# Shaping an antibody interface on a Flavobacteriia signal transducing protein

The target is a signal transducing protein from Flavobacteriia, or possibly one domain of it: MKKEHENLKFVTLETFSNLWTAEVVKNRLMEEGIRAHIANPYVNYSFGPTVLEGFRLQVEQDQFLKALNIYKNTLQD

The starting binder is an antibody Fv: VH: QVQLQESGAGLVKPSETLSLTCGVAGGLEDGFYYSWIRQPPGKGLEWIGEIDYEGTTNYNPSLKSRVTISVDTSKSQFSLKLSSVTAADTAVYYCARGFDYNGSYGLALYWGQGTLVTVSS VL: DIQMTQSPSILSASVGDRVTITCRASQSIGDYLAWYQQKPGKAPTLVIYDTSEFMSGVPSRFSGTESGTEFTLTISSLQPDDFATYYCQQTHTGPLTFGQGTKLEIK

In silico complex, binder last:
């Protein structure tokens, strides 16, 4: 079945307390062709990542399920 | 991690209004749909309706005249009101977050634990 | 509205059995069909979407297929963890509708 997307939004896959962890997952996703970025990476410098909003790893919504499955498999590794 | 939790009165009298709130840990987010699904004891699942981040609703036609779903993004909550309840509205009520994927509509990936609402005198 | 007719309502089986659960749509829904698993006292969990696509962690003994408007969930060798109630859901057109469920029980 053919499907198209347009006007898609970025949605949060997971919020991490640690930037390193978020970057590792982002890189794994990008290797699989997922469009991903980390929102607000600098806001936590004064209080530490666990006190504030953390690092939001976001993906395009049409790739959310694929990204979630890759992420869940990474947790099992 | 998205977590959803239903809250509200577990007992409602006939003809009154059932009112539930779903708290969404991590907040409400544009790009997702927030839905209510119910399950009478020992029976199957029934989709009640959904609301998006901007407040746009879509309701099950069988319930539409009695249902109101609303969203409060500042409190990270969405709610259900079902008016004029009868014993037939006794069910476990779940809140859920769904989304579109490749033309699929309303897949419910994250569910609350459910709350039983009993309609009885 | 698209009606989903699920069969059987109750299925008794033993560990190691191959079982098949069927869901029929009242009209064409393409491959927009999801399967949920629900254990007693718990919310449903998504197992399969788009007829045959697996969520992470779903064992390979599960499979989903379709023929026209008839969709099938197969478990090739039942394990104790598989005894649950299964629901199909069409994800094609609102209002979103579920099958009435199949309770898979130990015999």
């Amino acid at each position: 079945m053919k499907k198209e997307h347009e006007n898609l939004k970025f949605v949060t896959l997971e919020t991490f307390s640690n930037l390193w962890t978020a970057e590792v997952v982002k890189n794994r996703l990008m290797e699989e062709g997922i469009r991903a970025h980390i929102a607000n990476p600098y806001v936590n410098y004064s209080f530490g990542p666990t006190v504030l909003e953390g690092f939001r790893l976001q993906v395009e919504q049409d790739q959310f399920l694929k990204a979630l499955n890759i992420y869940k498999n990474t947790l099992q590794d | 991690q998205v977590q959803l939790q239903e809250s509200g009165a577990g007992l409602v009298k006939p003809s009154e209004t059932l009112s539930l709130t779903c708290g969404v840990a991590g907040g409400l987010e544009d790009g997702f749909y927030y839905s209510w699904i119910r399950q009478p004891p020992g029976k199957g699942l029934e989709w009640i309706g959904e609301i998006d981040y901007e407040g746009t609703t879509n309701y099950n036609p069988s319930l539409k005249s009695r249902v109101t779903i609303s969203v409060d993004t500042s409190k990270s909550q969405f709610s259900l009101k079902l008016s004029s309840v009868t014993a037939a509205d006794t069910a476990v009520y779940y809140c859920a977050r769904g989304f579109d994927y490749n033309g699929s509509y309303g897949l419910a990936l994250y569910w609350g634990q459910g709350t039983l609402v009993t309609v009885s005198s | 509205d698209i009606q989903m007719t699920q069969s059987p309502s109750i299925l008794s089986a033993s560990v190691g059995d191959r079982v098949t659960i069927t869901c029929r749509a009242s009209q064409s829904i393409g491959d927009y069909l999801a399967w949920y698993q629900q254990k007693p006292g718990k919310a449903p969990t998504l197992v399969i979407y788009d007829t045959s696509e697996f969520m992470s962690g779903v064992p390979s003994r599960f499979s989903g297929t379709e023929s026209g408007t008839e969709f099938t969930l197969t478990i090739s060798s039942l394990q104790p963890d598989d005894f649950a109630t299964y629901y199909c859901q069409q994800t094609h057109t609102g209002p979103l509708t579920f099958g009435q469920g199949t309770k898979l029980e130990i015999k």

The site spans a target strand carrying Val11 and Thr12, nearby Lys9, and a helix carrying Phe64, Leu65 and Asn69. Binder residues are marked VH or VL, with sequential numbering along each chain. All structures and binding effects here are computed; none is measured. Each design is compared with the best so far, called the working design.

## CDR-H1, CDR-H3 and the VL framework

Problem. VH Glu29 lies against target Val11 and hydrogen-bonds to Thr12, while VH Phe32 contacts target Val11 and Phe64. True or false: VH E29L with VH F32I would cost some predicted binding.

Solution. True, predicted binding is lost, and the starting design stays. No reliable pose emerges. Leucine's side chain cannot make glutamate's hydrogen bonds, a plausible cause, but either mutation could contribute.

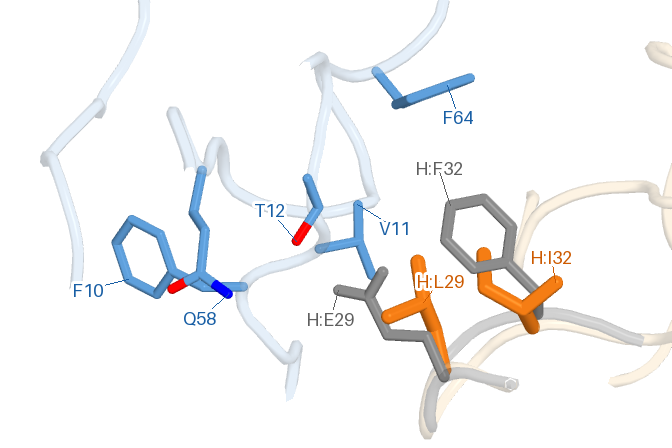
VH E29L and F32I are overlaid on the earlier pose, with old side chains gray, new ones orange, and target residues including Val11, Thr12 and Phe64 blue. Dashes in these pictures mark polar contacts in a single prediction; the text counts only contacts that most of the models share.

Problem. VH Gly103 has no stable target contact, and VL Tyr49 rests on target Leu65. Say we introduce VH G103N and VL Y49R. Gain, loss, or no real change in predicted binding?

Solution. Loss, so neither is kept. The pose is too uncertain to interpret, although charged arginine may suit the nonpolar target Leu65 less well than an aromatic ring does.

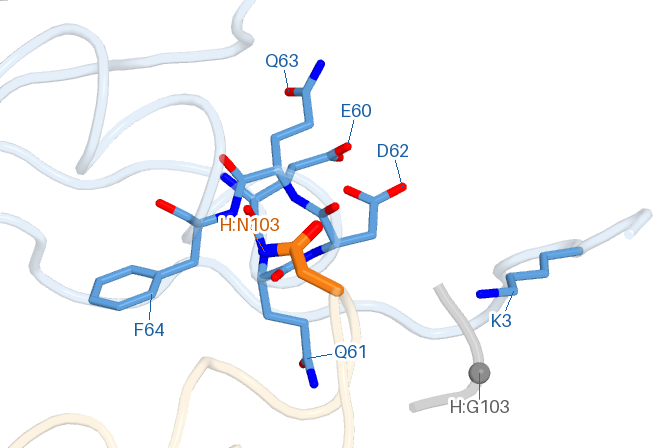
VH G103N is overlaid on the earlier pose near target Lys3, Gln61 and Asp62.

Problem. VH Asn102 makes no consistent contact with the target. Does VH N102S reduce predicted binding?

Solution. No, predicted binding holds, and the working design stays. Serine only grazes target Asp62, suggesting a peripheral position. A backbone hydrogen bond appears from VH Gly31 to target Gln61 without evident benefit.

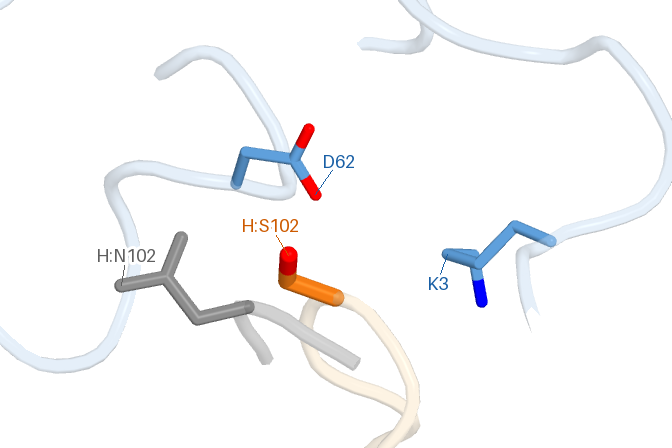
VH N102S is shown with target Lys3 and Asp62.

Problem. Neither VH Gly103 nor VH Ser104 steadily engages the target. Is the VH G103N, S104E variant predicted to bind less well than the working design?

Solution. No, about as well, and it is not adopted. The asparagine brushes target Glu4 and His5, and the glutamate meets target Lys2. Tolerance of VH G103N here points toward VL Y49R as the earlier liability.

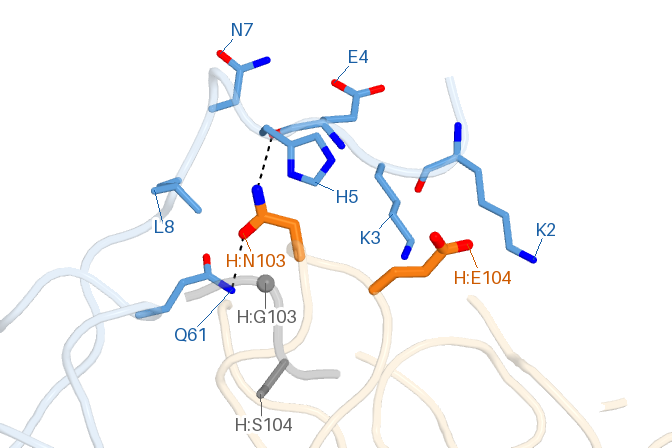
VH G103N and S104E appear near target Lys2, Glu4 and His5, with the old binder overlaid on the new pose.

## The VH loops around target Phe64 and Leu65

Problem. VH Phe99 sits against target Phe64 and Leu65, and VH Leu107 skims the latter. True or false: VH F99I with VH L107I would weaken predicted binding.

Solution. False; predicted binding improves, and both join the working design. VH Ile99 keeps the old contacts and adds target Val11 and Gln61, while VH Ile107 remains marginal. The VH Gly31 bond to target Gln61 also forms. A compact, branched side chain may fit VH position 99 better, though neither mutation is tested alone.

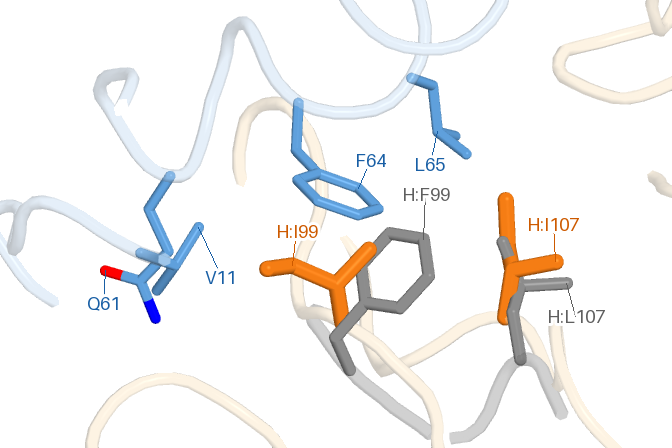
VH F99I and L107I are shown with target Val11, Gln61, Phe64 and Leu65.

Problem. VH Tyr101 contacts target Asp62 and Leu65, and VH Gly103 now grazes target Lys3. Say we make VH Y101T and G103S. Does predicted binding rise, fall or hold?

Solution. It holds, and the pair is set aside. Threonine retains contact with target Asp62, serine finds no steady partner, and VL Met55 reaches target Asn69. The mutations could be neutral or could cancel out.

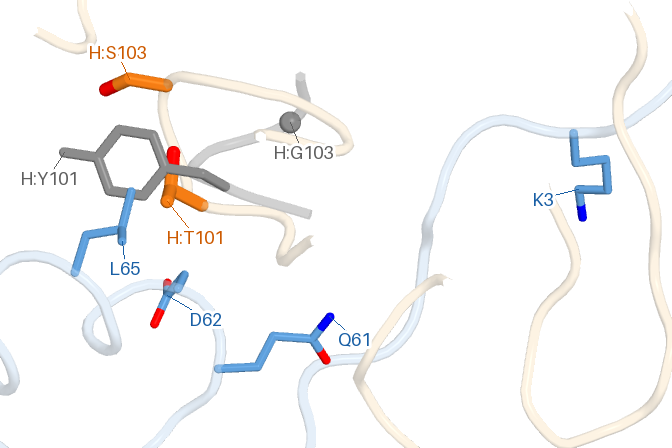
VH Y101T and G103S appear with target Lys3, Asp62 and Leu65.

Problem. VH Phe32 bridges target Val11 and Phe64. Does VH F32W reduce predicted binding?

Solution. No, it is maintained, and phenylalanine stays. Tryptophan spans the same residues, so either ring seems to suit this nonpolar patch. VL Met55 gains contact with target Leu65, while VH Gly31 loses its hydrogen bond.

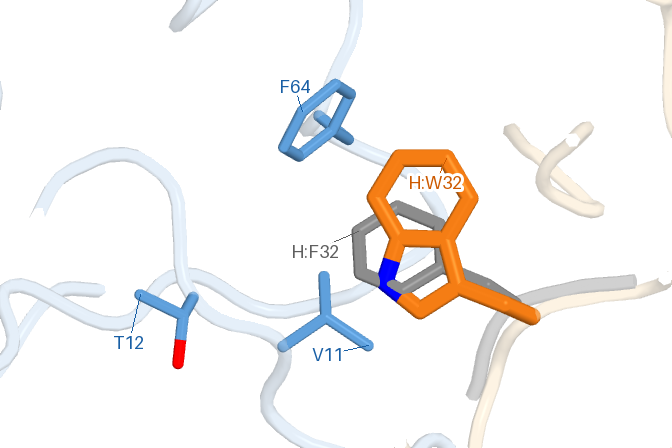
VH F32W is shown with target Val11, Thr12 and Phe64.

Problem. VH Phe32 touches target Val11 and Phe64, and VH Tyr105 lies along target Lys2 and Lys3. Is the VH F32L, Y105W variant expected to bind less well than the working design?

Solution. Yes, less well, so it is dropped. Leucine misses target Phe64, and VH Ile99 loses target Val11. Tryptophan keeps target Lys3 and hydrogen-bonds to the Met1 backbone, while VH Gly103 gains a backbone bond to target Lys3. Lost nonpolar packing may outweigh these new bonds.

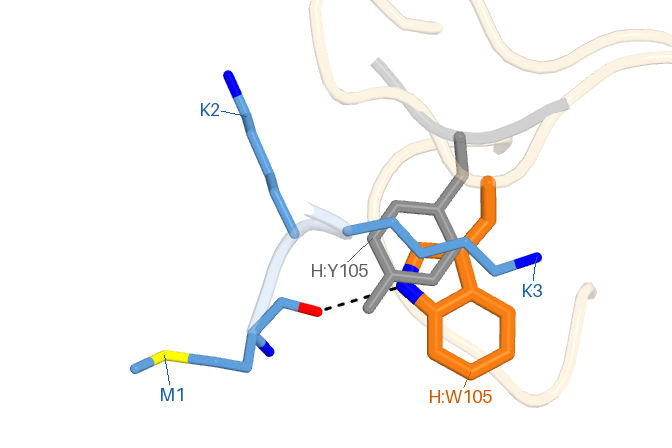
VH Y105W appears beside target Met1, Lys2 and Lys3.

Problem. VH Tyr101 rests against target Asp62 and Leu65. True or false: VH Y101T alone would cost some predicted binding.

Solution. False; predicted binding increases, and the mutation is kept. Threonine only brushes those residues. VL Met55 gains target Leu65 and Asn69, while VH Ile99 loses target Val11 and VH Leu109 loses target Phe64. These mixed changes give no clear explanation, but the result suggests that VH G103S earlier masked a benefit.

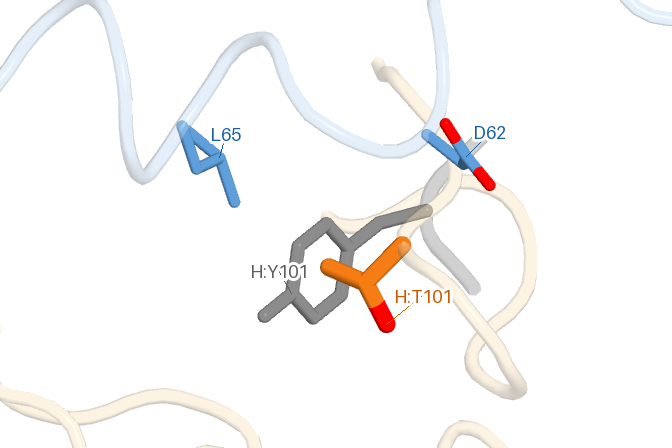
VH Y101T is shown with target Asp62 and Leu65.

## CDR-H3 and VL along the target helix

Problem. VH Leu109 contacts target Leu65. VL Ser56 touches target Asn69 and Lys72 and hydrogen-bonds to Asn69 and Asn73. Say we introduce VH L109D and VL S56I. Gain, loss, or no real change in predicted binding?

Solution. A large loss, and both are discarded. Aspartate scarcely reaches target Phe64 and Leu65. Isoleucine keeps the backbone bond to target Asn69 and contact with Lys72, but loses the Asn73 bond. VL Met55 also leaves target Asn69. Placing charge beside a nonpolar patch and removing a bonding hydroxyl may both hurt.

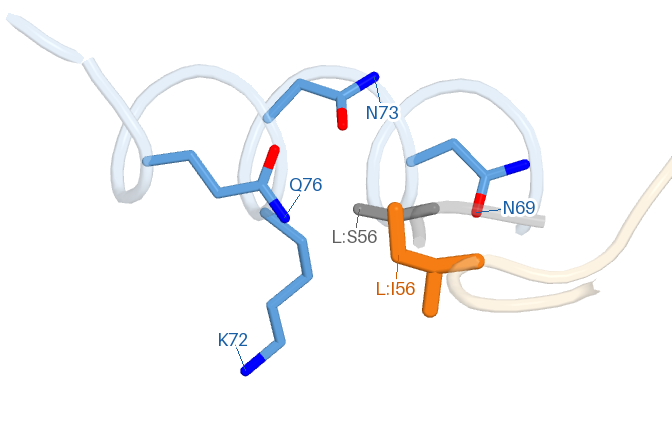
VL S56I appears with target Asn69, Lys72 and Asn73.

Problem. VH Ile99 contacts target Gln61, Phe64 and Leu65, VH Asp100 meets target His5, and VH Asn102 grazes target Asp62. Do VH I99G, D100S and N102Y together reduce predicted binding?

Solution. Yes, sharply, and none is kept. The pose shifts, leaving glycine hardly touching target Phe64. Serine hydrogen-bonds to the target Gln61 backbone and tyrosine meets target Leu8, Gln61 and Asp62, but VH Leu109 and VL Met55 lose target Leu65. The new contacts apparently cannot replace the central hydrophobic packing.

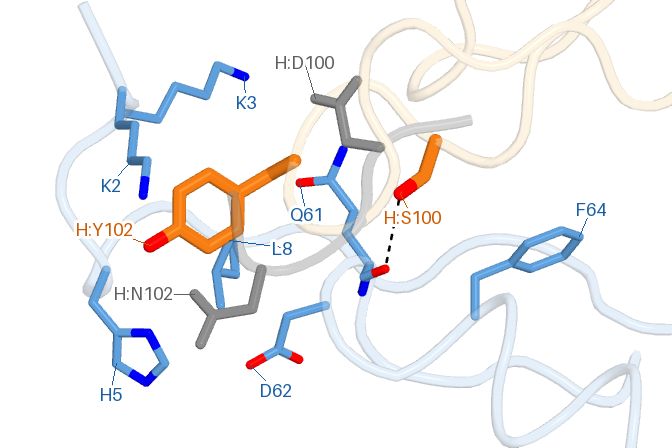
VH N102Y and D100S appear near target Leu8, Gln61 and Asp62, with the old binder overlaid on the new pose.

Problem. VH Asp100 touches target His5, VH Tyr110 skims target Leu68, and VL Tyr49 rests on target Leu65. Is a variant with VH D100T, VH Y110W and VL Y49F predicted to bind less well?

Solution. No, just as well, so the working design stands. Threonine meets target Gln61, tryptophan reaches target Phe64, and phenylalanine keeps target Leu65. Contacts elsewhere are both gained and lost. At VL position 49, the ring probably matters more than the hydroxyl.

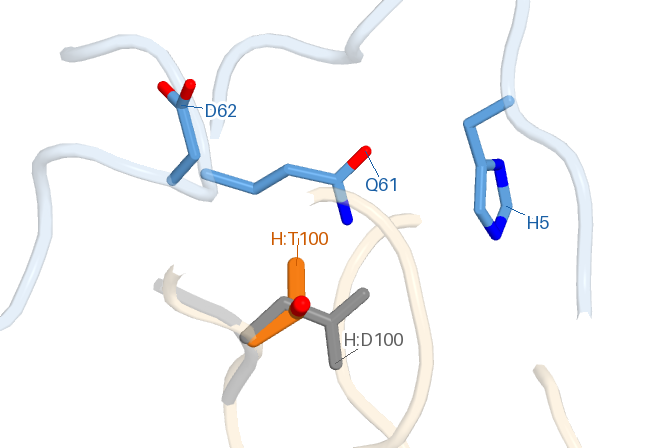
VH D100T is shown with target His5, Gln61 and Asp62.

Problem. VH Leu109 contacts target Leu65, VL Tyr32 has no steady target partner, and the VL Phe54 backbone bonds to target Asn69. True or false: VH L109F with VL Y32N and F54K would weaken predicted binding.

Solution. False; predicted binding strengthens, and all three are carried forward. VH Phe109 covers target Phe64, Leu65 and Leu68. VL Asn32 remains unengaged, VL Lys54 preserves the backbone bond, and VL Ser56 loses target Lys72. Broader hydrophobic coverage is the likeliest explanation, although the mutations are not separated.

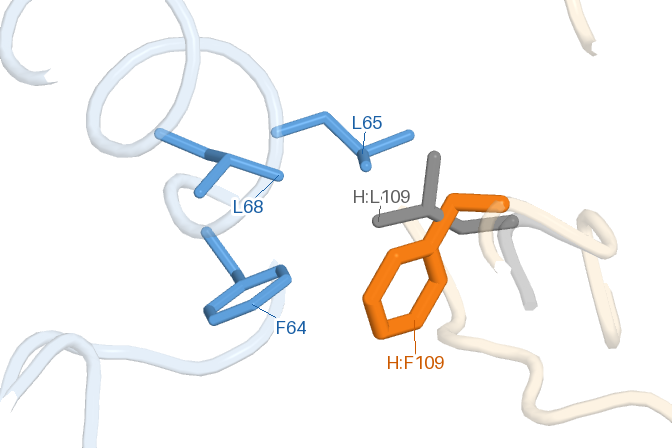
VH L109F appears with target Phe64, Leu65 and Leu68.

Problem. VH Asp100 now forms a salt bridge with target Lys2. Say we make VH D100N. Gain, loss, or no real change in predicted binding?

Solution. No real change, and aspartate stays. Asparagine loses the bridge and only brushes target His5, Gln61 and Asp62. An ion pair near a potentially mobile chain end may contribute little.

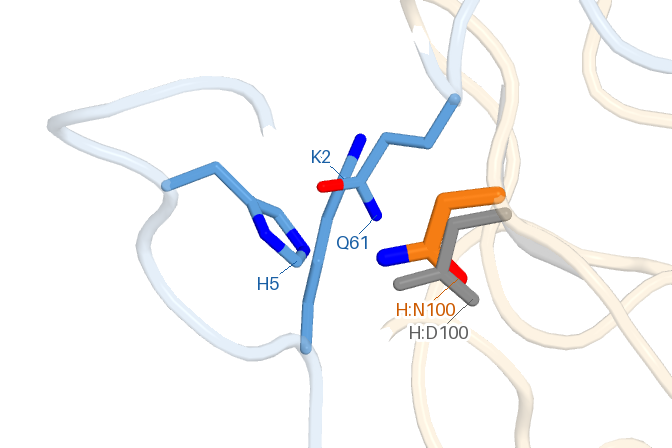
VH D100N is shown with target Lys2, His5 and Gln61.

Problem. VH Ile99 contacts target Gln61, Phe64 and Leu65, VH Asp100 pairs with target Lys2, and VL Asn32 lacks a steady contact. Do VH I99L, VH D100H and VL N32Y reduce predicted binding?

Solution. Yes, greatly, so they are dropped. In a shifted pose, leucine retains only target Phe64, and histidine trades the salt bridge for a backbone bond to target Gln61. VH Gly31, VH Phe109 and VL Met55 also lose contacts. Since the bridge seems dispensable, altered branching at VH position 99 is a suspect, as is histidine's bulk.

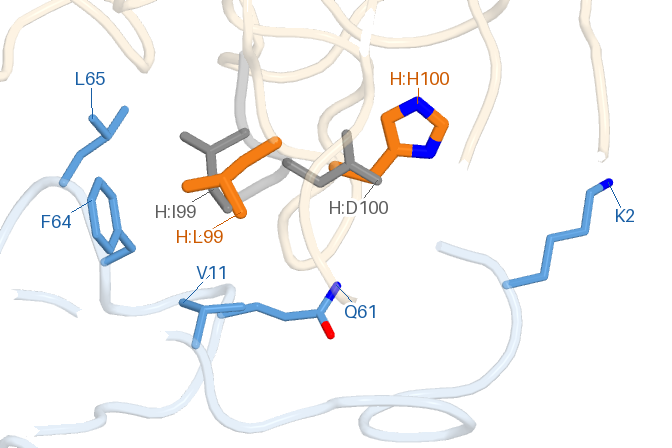
VH I99L and D100H appear with target Lys2, Gln61, Phe64 and Leu65.

## CDR-H1 at the strand and CDR-H3 at the helix

Problem. VH Asp30 forms a salt bridge with target Lys9, VH Asn102 grazes target Lys2 and Asp62, and VH Phe109 covers target Phe64, Leu65 and Leu68. Is the VH D30P, N102Y, F109L variant predicted to bind less well?

Solution. Yes, less well, and it is not kept. Proline touches target Lys9 without pairing charges, tyrosine makes only glancing contacts, and leucine retains just target Leu65. Both the missing bridge and the smaller hydrophobic footprint could contribute.

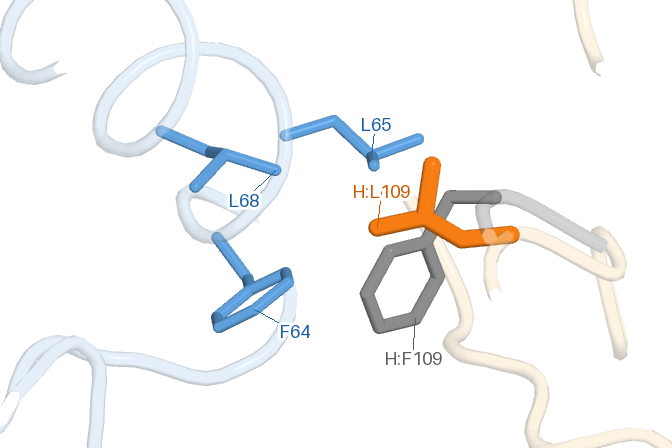
VH F109L is shown with target Phe64, Leu65 and Leu68.

Problem. VH Glu29 lies against target Val11 and hydrogen-bonds to the Thr12 backbone and side chain. True or false: VH E29L alone would cost some predicted binding.

Solution. True, predicted binding falls, and glutamate stays. Leucine finds no stable contact, and VH Asp30 loses target Lys9, although VH Leu28 reaches target Thr12 and Arg56. Glutamate's hydrogen bonds probably hold this stretch of loop in position.

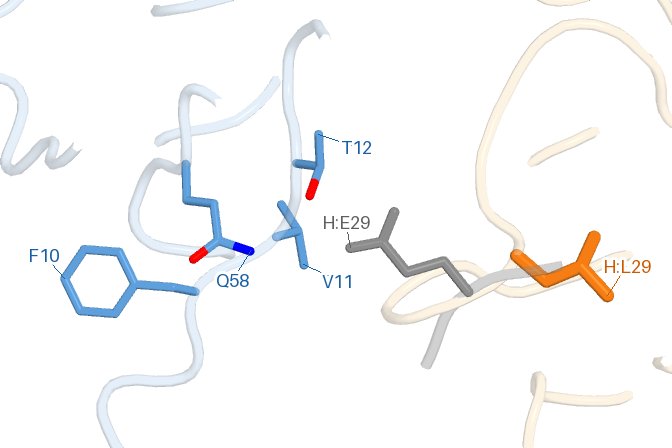
VH E29L appears with target Phe10, Val11, Thr12 and Gln58.

Problem. VH Leu28 has no consistent target contact in the working design. Say we introduce VH L28I. Does predicted binding rise, fall or hold?

Solution. It holds, and leucine stays. Isoleucine likewise remains unengaged, which probably explains the tolerance. Elsewhere, VH Tyr105 gains target Lys3, and VL Tyr49 loses a hydrogen bond to the target Lys66 backbone.

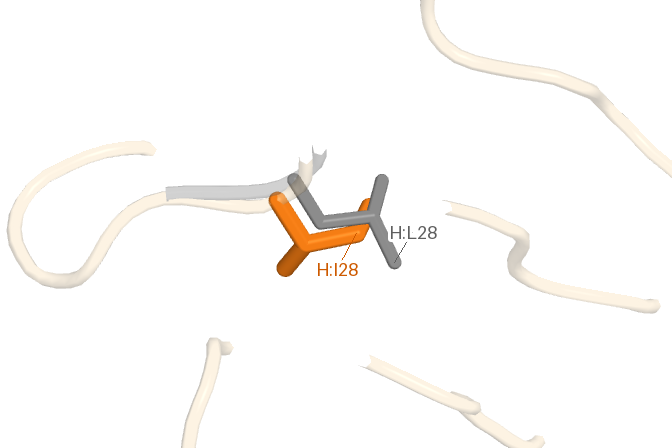
VH L28I is shown with no target residue close enough to draw.

## The whole interface

The best design carries VH F99I, Y101T, L107I and L109F with VL Y32N and F54K: VH: QVQLQESGAGLVKPSETLSLTCGVAGGLEDGFYYSWIRQPPGKGLEWIGEIDYEGTTNYNPSLKSRVTISVDTSKSQFSLKLSSVTAADTAVYYCARGIDTNGSYGIAFYWGQGTLVTVSS VL: DIQMTQSPSILSASVGDRVTITCRASQSIGDNLAWYQQKPGKAPTLVIYDTSEKMSGVPSRFSGTESGTEFTLTISSLQPDDFATYYCQQTHTGPLTFGQGTKLEIK

It is predicted to bind far better than the starting design, and its modelled interface is moderately confident.

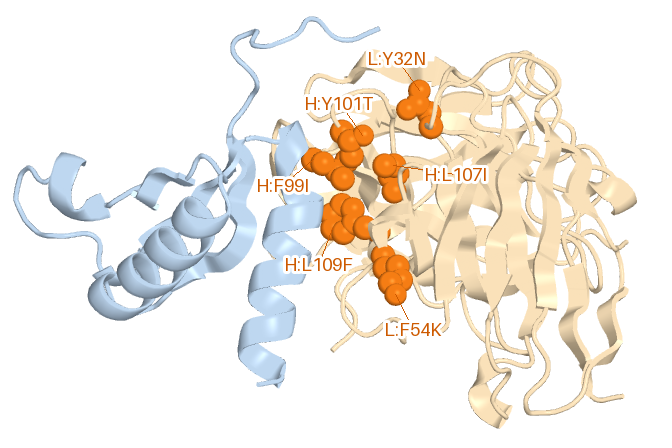
The final complex shows the target in pale blue, the binder in pale orange, and side chains that differ from the start as orange spheres.

The predictions favor well-fitted hydrophobic cover over target Phe64, Leu65 and Leu68, supplied by VH Ile99 and VH Phe109, though each arrives alongside other mutations. Aromatic rings at VH position 32 and VL position 49 flank this patch. At VH position 101, threonine is favored over tyrosine, the only gain traced to a single mutation.

Around that center, the predictions favor polar partners: most clearly VH Glu29 for target Thr12, and more tentatively VH Asp30 for target Lys9 and VL Ser56 for target Asn73. Extra contacts near the target's N-terminus bring no evident reward. The changes to avoid are loss of the VH Glu29 hydrogen bonds and, judging from combined mutations, glycine or leucine at VH position 99, aliphatic residues at VH position 32, and charge beside target Leu65 at VH position 109 or VL position 49.